Biochemist: The target is leucine-rich repeat-containing protein 40-like isoform X2, from scallops (Pectinidae).

Its sequence is: MAAEAALVAQRLQEAQENNKIELNMSDNKLSEFPEEMSEMTDIQTLDISKNQFTCLPDVVYQYSKLHRLKLDHNHISDIDVERLIQMSSLQEVDLRGNPLSPEAKCRLQESSIKVLLDRPEEGDS

The starting nanobody, numbered sequentially along the chain, is: QVQLVESGGGLVQAGGSLRLSCAASGSIFSRSLTGWYRQAPGKQRELVAAIFSSGAIAYADSVKGRFTLSRDNAKNTVYLQMNSLKPEDTAVYYCNVLKGGSYWGQGTQVTVSS

Here is the predicted structure of the unmutated complex.
Amino acid sequence: MAAEAALVAQRLQEAQENNKIELNMSDNKLSEFPEEMSEMTDIQTLDISKNQFTCLPDVVYQYSKLHRLKLDHNHISDIDVERLIQMSSLQEVDLRGNPLSPEAKCRLQESSIKVLLDRPEEGDS
Amino acid sequence: QVQLVESGGGLVQAGGSLRLSCAASGSIFSRSLTGWYRQAPGKQRELVAAIFSSGAIAYADSVKGRFTLSRDNAKNTVYLQMNSLKPEDTAVYYCNVLKGGSYWGQGTQVTVSS
């Protein structure tokens, strides 16, 4: 837990100082966003895969320049699909390994966004 | 404009203690990510400890259990209590604040003799 928090702090510091448009917070046992991410509106690639999120944090919908979003291998069941689809810059979302409802999966597949989802024969949940 | 001033460094014997302070010229530690980094000669700067705006505190594995970070928002100061110091803790220690940007102090030298 603490070691993961230290890596998160270091990655946030590096992103802010170097004006990075990519932020990798993968594999940190996160369940909530640090508040400091609310000001990082220039992010174009966000990787929060392999964490413990149960929903997509609201701040993600405010990243108006976001192109690629990796959410794979979390516990996300609560996602506002319509808000996600309306993010005009978003091109790709990876949601594999999340307990999404069939309705959410269907609606996402109807969008223009490239969405990576679990295959039906793997979806025994 | 934010200025950060570190103090409290010095020479100490292994097993000893030091308390570092980082004072800010303005009220910036609330709603910020604040921490201490260190850099030994020939090494990359590394995180020592940080406190998030939520109040959550993170420590590097190498200092966990020996160092304690605290923040006094009323005094615009953060502290790093360093106990059970080892020669490998020898470094320049820097205060850093993230709030709309990244701000660094000038650093304070900590030297731990065997």

All structures and effects on binding here are computed, not measured.

The first mutant changes the binder's leucine 33 to arginine and glycine 101 to arginine. How does it fare?

Structural biologist: It ranks far worse than the starting design, which we keep. Leu33, in CDR1, rests against the target's Ala9, Leu12 and Glu36, while Gly101, in CDR3, only grazes target Gln16. The mutant has no reliable modelled placement. Burying a charge beside Ala9 and Leu12 is probably costly, but either replacement could contribute.

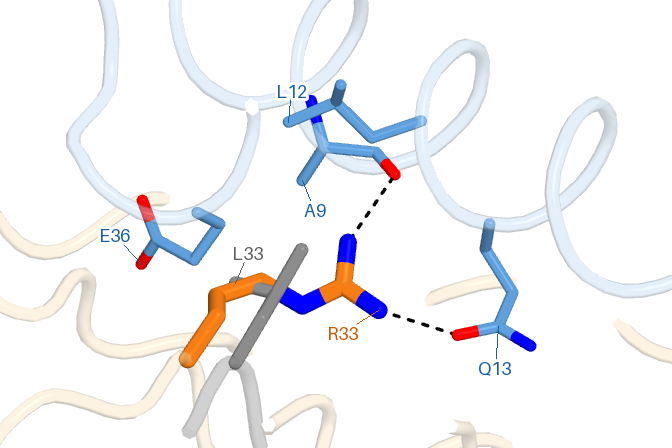
Leucine 33 to arginine, with the old side chain gray, the new one orange, and target Ala9, Leu12, Gln13 and Glu36 blue. Dashes in these pictures mark polar contacts in a single prediction; the description keeps to bonds found in a majority of the models.

Biochemist: What about alanine 56 to leucine, in CDR2?

Structural biologist: Predicted binding is essentially unchanged, so the start remains the running best. Ala56 makes no lasting contact, and the longer leucine only brushes the target's Ala5.

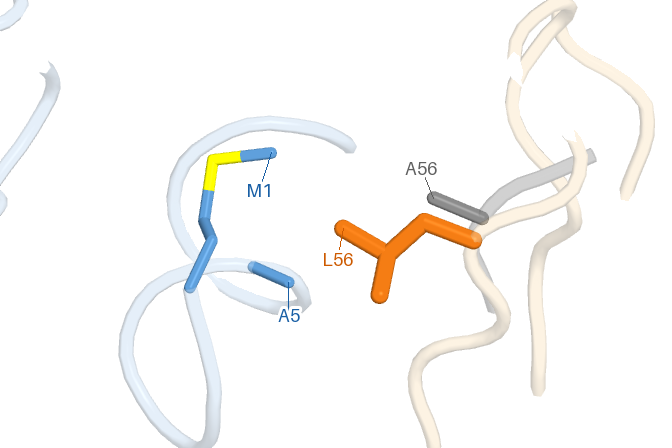
Alanine 56 to leucine, with target Met1 and Ala5.

Biochemist: And tyrosine 59 to phenylalanine, also in CDR2?

Structural biologist: It ranks about the same and isn't carried forward. Tyr59 skims the target's Ala6, and phenylalanine skims Ala2 and Ala6. At this fringe of the interface, the hydroxyl seems to matter little.

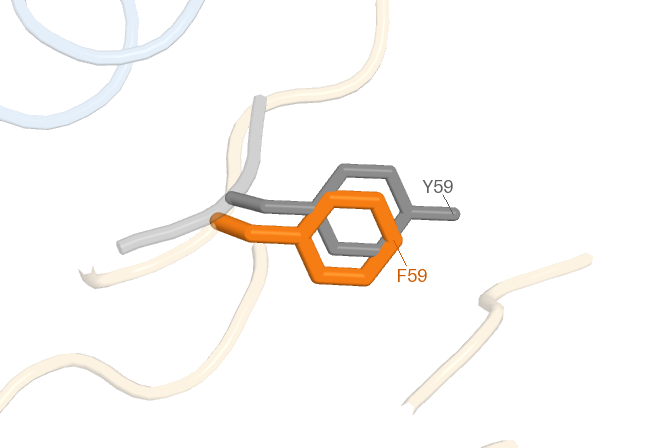
Tyrosine 59 to phenylalanine, with no target residue near enough to draw.

Biochemist: Suppose we change phenylalanine 52 to tyrosine in CDR2, and serine 102 to proline in CDR3.

Structural biologist: That is predicted to strengthen binding, and becomes the running best. Phe52 lies against the target's Val8, Ala9 and Pro34. Tyr52 lies against Ala5, Ala9, Pro34 and Glu36, and adds hydrogen bonds to the backbone of Ala5 and Ala9. A ring with a hydroxyl can use both nonpolar side chains and polar backbone atoms. Pro102 touches target Glu17, as serine does.

Elsewhere, binder Leu33 and Leu98 gain backbone hydrogen bonds to target Glu36 and Gln16, respectively, while binder Gly100 loses one to Glu39. Leu98 also trades contact with target Gln13 for Glu36. Neither replacement can be credited alone.

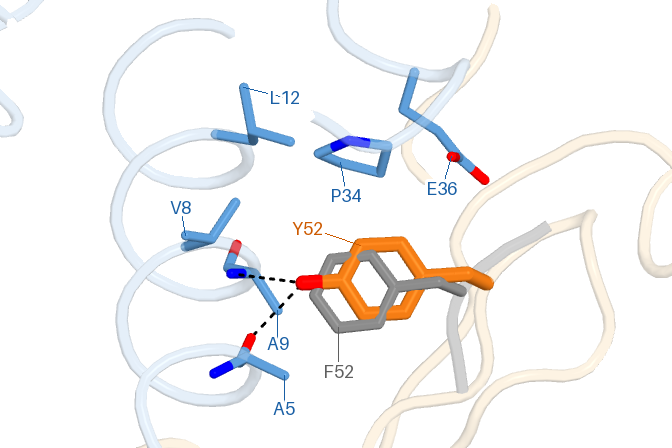
Phenylalanine 52 to tyrosine, with target Ala5, Val8, Ala9, Leu12, Pro34 and Glu36.

Biochemist: How about tyrosine 52 to tryptophan, serine 53 to tryptophan and asparagine 96 to serine?

Structural biologist: Predicted binding is weaker, so the running best stands. Trp52 spreads across the target's nonpolar patch, reaching Met1, Val8 and Leu12, but lacks tyrosine's hydrogen bonds. Next door, Trp53 keeps a backbone bond to target Glu36 but loses serine's other bonds to Glu35 and Glu36. Position 96, in CDR3, hardly meets target Gln13 either way. The backbone bonds of binder Leu33 and Leu98 disappear too. Extra bulk apparently doesn't repay the lost hydrogen bonds.

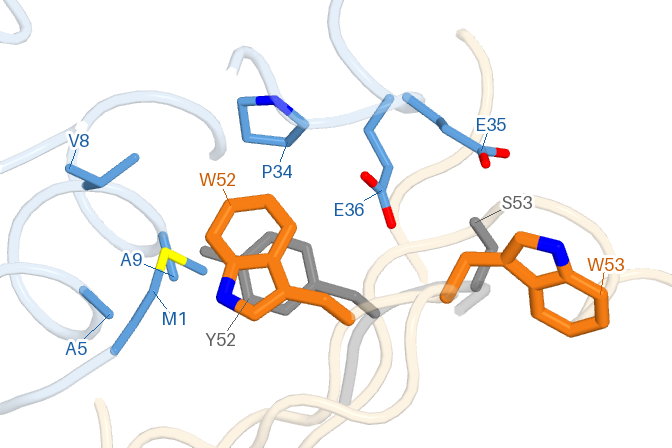
Tyrosine 52 to tryptophan and serine 53 to tryptophan, with target residues including Met1, Val8, Pro34, Glu35 and Glu36.

Biochemist: What happens with tyrosine 52 to histidine and alanine 58 to threonine?

Structural biologist: There is a large predicted loss, and both are dropped. In the running best, Tyr52 bonds to the target's first helix, and Ala58, also in CDR2, sits against that helix's Ala5 and Ala6. Histidine may fall short, or branched threonine may crowd the helix, but there is no trustworthy complex to check.

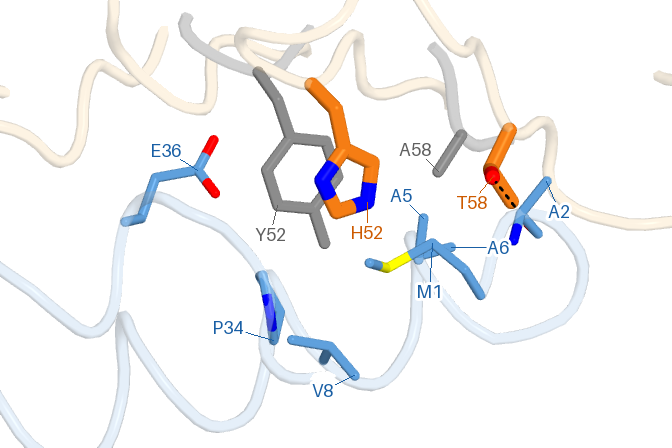
Tyrosine 52 to histidine and alanine 58 to threonine, with target residues including Ala5, Ala6, Pro34 and Glu36.

Biochemist: In CDR3, what about glycine 100 to arginine, glycine 101 to leucine and proline 102 to leucine?

Structural biologist: This mutant ranks far worse and is set aside. Locally it looks harmless: Arg100 turns a faint contact with target Gln16 into a backbone hydrogen bond, Leu101 still only grazes Gln16, and Leu102 touches target Gln13 as well as Glu17. However, binder Leu33 and Leu98 lose their backbone bonds, and binder Lys99 leaves target Glu39. Glycine and proline strongly influence backbone shape, so replacing them may distort the loop.

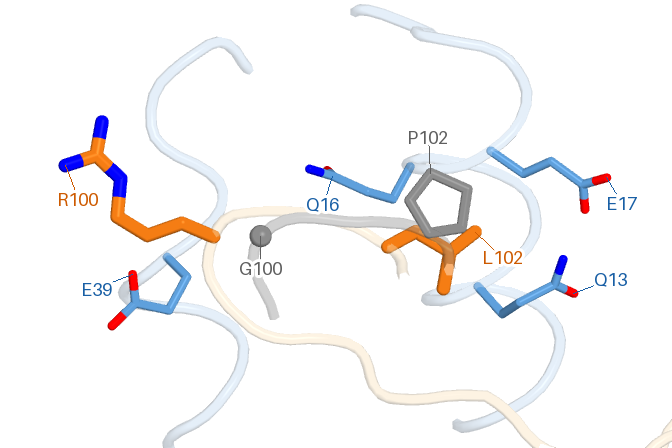
Proline 102 to leucine and glycine 100 to arginine, with target Gln13, Gln16, Glu17 and Glu39.

Biochemist: And leucine 98 to arginine with glycine 101 to asparagine?

Structural biologist: It is predicted to bind much worse, so neither stays. Leu98, in CDR3, nestles against the target's Leu12, Gln16 and Glu36, whereas Gly101 is peripheral. The mutant's placement is uncertain. A charge may suit leucine's niche poorly, or the loop may need glycine's flexibility.

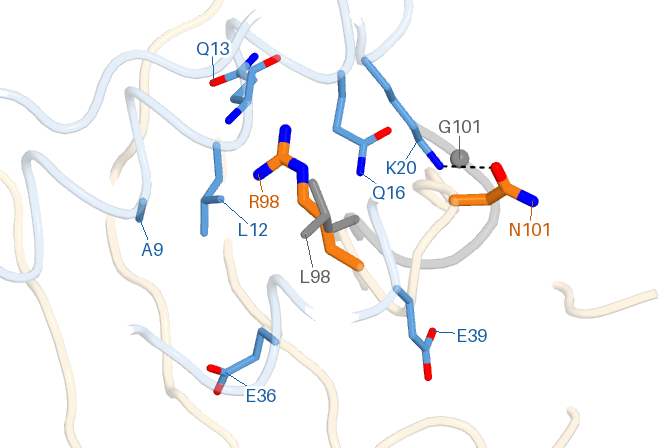
Leucine 98 to arginine and glycine 101 to asparagine, with target residues including Leu12, Gln16, Lys20 and Glu36.

Biochemist: Take serine 32 to tyrosine, leucine 33 to valine and glycine 101 to aspartate.

Structural biologist: Predicted binding is far weaker, and the running best holds. In CDR1, Ser32 lightly touches target Glu36, while Leu33 covers the target's Ala9, Leu12 and Glu36. Valine may be too short to fill that space, but with three replacements and no dependable complex, the cause stays open.

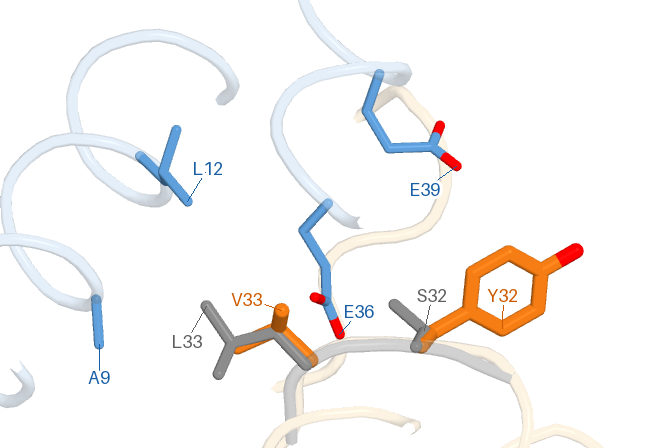
Leucine 33 to valine and serine 32 to tyrosine, overlaid on the earlier design's pose, with target Ala9, Leu12, Glu36 and Glu39.

Biochemist: What does proline 102 to arginine do alone?

Structural biologist: It is predicted to weaken binding sharply, so proline stays. Pro102 rests on target Glu17, which might seem to invite a salt bridge, yet no convincing arrangement emerges with arginine. The contacts don't explain this; perhaps the loop needs a compact residue here.

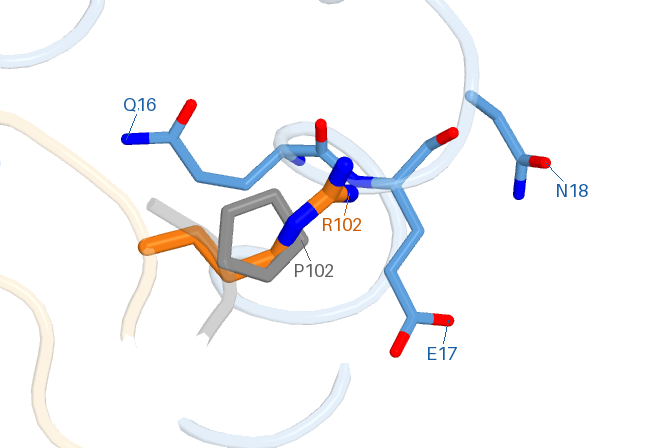
Proline 102 to arginine, with target Gln16, Glu17 and Asn18.

Biochemist: What about alanine 56 to leucine on the present running best?

Structural biologist: Here it ranks better and is carried forward. Where alanine has no steady partner, Leu56 now lies against the target's Met1, Ala2 and Ala5, and binder Tyr52 also reaches Met1. Leucine suits this nonpolar end of the chain. Since the same replacement is neutral in the starting design, Tyr52, Pro102 or both probably position the binder so that leucine can reach.

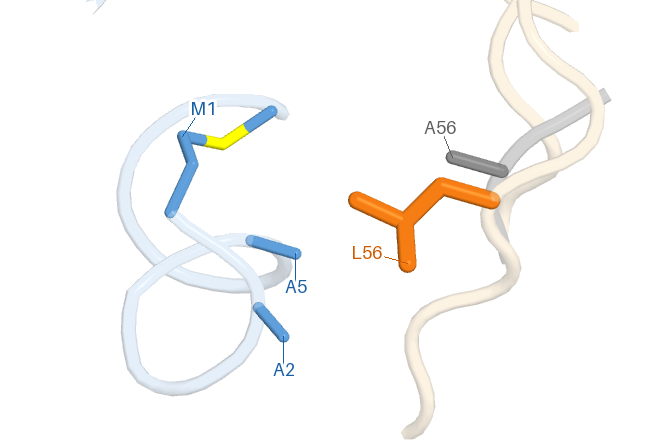
Alanine 56 to leucine, with target Met1, Ala2 and Ala5.

Biochemist: How does leucine 98 to valine compare?

Structural biologist: It gives a predicted loss, so we keep leucine. In the running best, Leu98 reaches the target's Leu12, Gln16, Glu36, Glu39 and Met40. Valine touches only Gln13 and Gln16 and loses the backbone bond to Gln16, apparently being too short to span both helices. Binder Trp104 also lets go of target Glu17, and binder Leu56 of Met1.

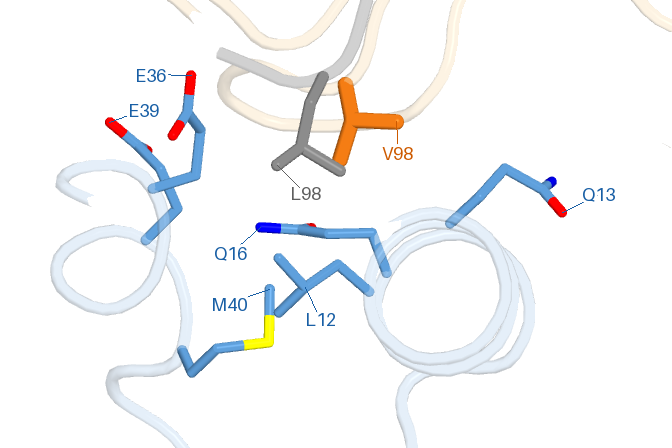
Leucine 98 to valine, with target Leu12, Gln13, Gln16, Glu36, Glu39 and Met40.

Biochemist: And tyrosine 52 to threonine?

Structural biologist: That ranks much worse and is discarded. Tyr52 fits among the target's Met1, Ala5, Ala9 and Pro34, while the mutant cannot be placed reliably. Threonine has a hydroxyl too, but presumably can neither fill that space nor reach the same backbone atoms.

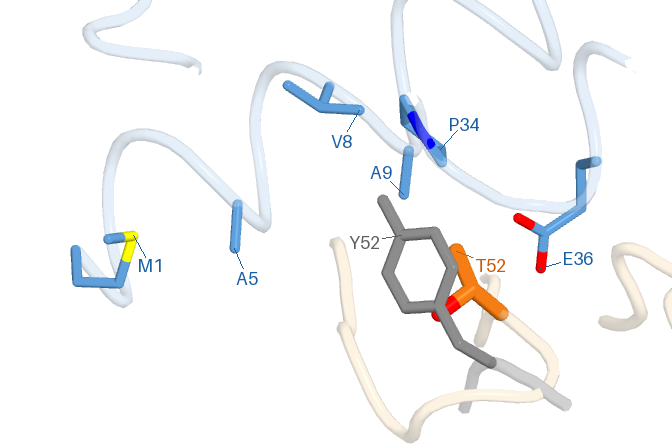
Tyrosine 52 to threonine, with target Met1, Ala5, Val8, Ala9, Pro34 and Glu36.

Biochemist: What about phenylalanine 29 to leucine, arginine 31 to lysine and lysine 99 to arginine?

Structural biologist: Predicted binding is stronger, making this the running best. In CDR3, Lys99 simply leans on target Glu39; Arg99 adds a salt bridge and a backbone hydrogen bond to it. In CDR1, position 29 has no steady contact either way, and Lys31 newly brushes Glu39.

Binder Ser32 gains a hydrogen bond to target Glu39, and binder Asn96 and Val97 gain bonds to Gln16, although some packing is lost, including binder Tyr52 against Ala9. Arginine's guanidinium pairs well with a carboxylate, which is a plausible explanation, but no mutant isolates it.

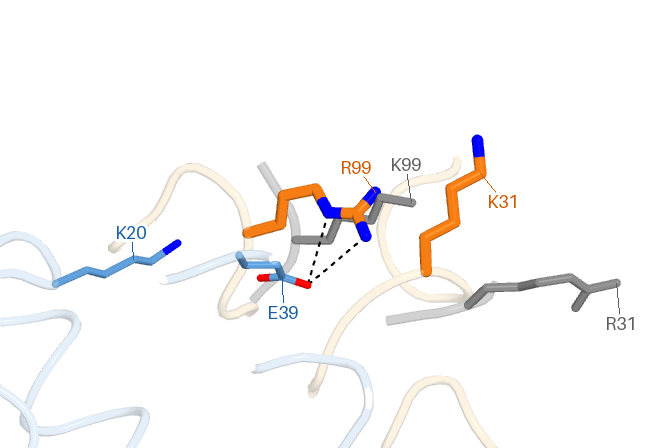
Lysine 99 to arginine and arginine 31 to lysine, with target Lys20 and Glu39.

Biochemist: How does leucine 33 to arginine fare by itself?

Structural biologist: It brings a large predicted loss and isn't kept. Leu33 still covers the target's Ala9, Leu12 and Glu36, and with arginine there is no credible complex. Despite the nearby acid, this site seems to need nonpolar packing.

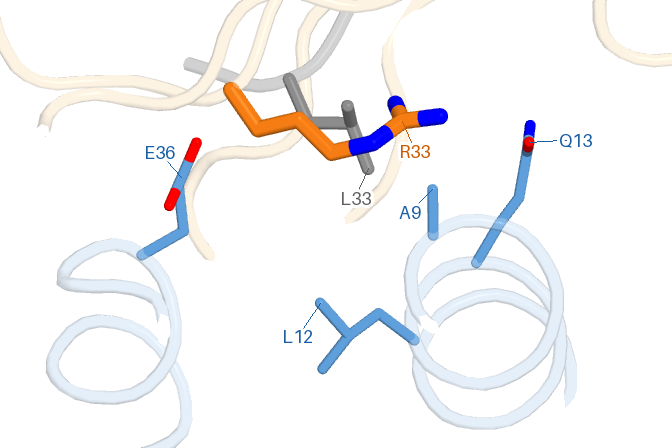
Leucine 33 to arginine, with target Ala9, Leu12, Gln13 and Glu36.

Biochemist: And tyrosine 52 to methionine?

Structural biologist: It is predicted to bind far worse, so tyrosine remains. Tyr52 contacts the target's Met1, Ala5, Val8, Pro34 and Glu36 and bonds to the backbone of Ala5 and Ala9. The mutant has no well-defined placement. Methionine is hydrophobic but lacks the ring and hydroxyl, suggesting that hydrophobicity alone is insufficient.

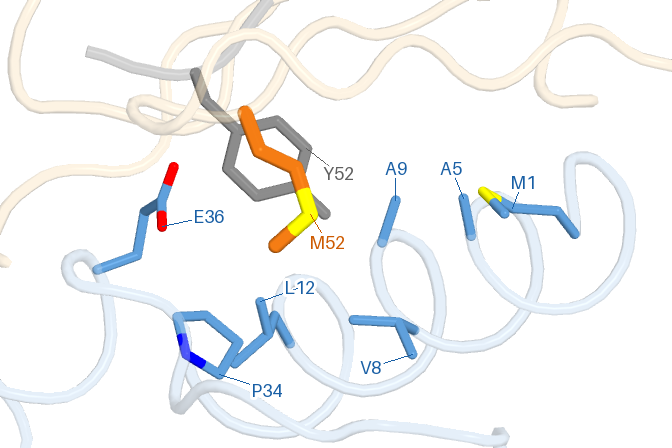
Tyrosine 52 to methionine, with target residues including Met1, Ala5, Val8, Ala9 and Pro34.

Biochemist: Which design is best overall?

Structural biologist: The one carrying Leu29, Lys31, Tyr52, Leu56, Arg99 and Pro102. It ranks far better than the start, and its interface is confidently predicted.

Its sequence is: QVQLVESGGGLVQAGGSLRLSCAASGSILSKSLTGWYRQAPGKQRELVAAIYSSGLIAYADSVKGRFTLSRDNAKNTVYLQMNSLKPEDTAVYYCNVLRGGPYWGQGTQVTVSS

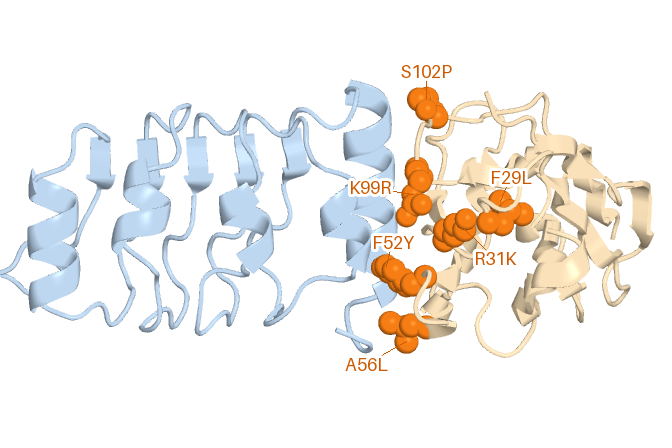
The whole final complex, with the target pale blue, the binder pale orange and side chains that differ from the start as orange spheres.

Biochemist: So what does this target want from a binder?

Structural biologist: The predictions favor a nonpolar center with polar partners around it. On the binder, that means tyrosine at 52 for packing and bonds to the target's backbone, leucines at 33 and 98 around target Leu12, and, given Tyr52 and Pro102, leucine at 56 against the target's amino terminus.

Around these, the best design meets the target's Glu35, Glu36 and Glu39 with small hydrogen-bonding Ser32 and Ser53 and positively charged Arg99, and meets Gln16 with Asn96 and the CDR3 backbone. Its framework contributes too, with Arg45 and Trp104 engaging target Glu17.

The predictions disfavor arginine at 33 or 102 even beside a glutamate, shortening Leu98 to valine, and removing the ring at 52. Gly101 is safest left alone: every mutant changing it ranks far worse, though each also carries other replacements.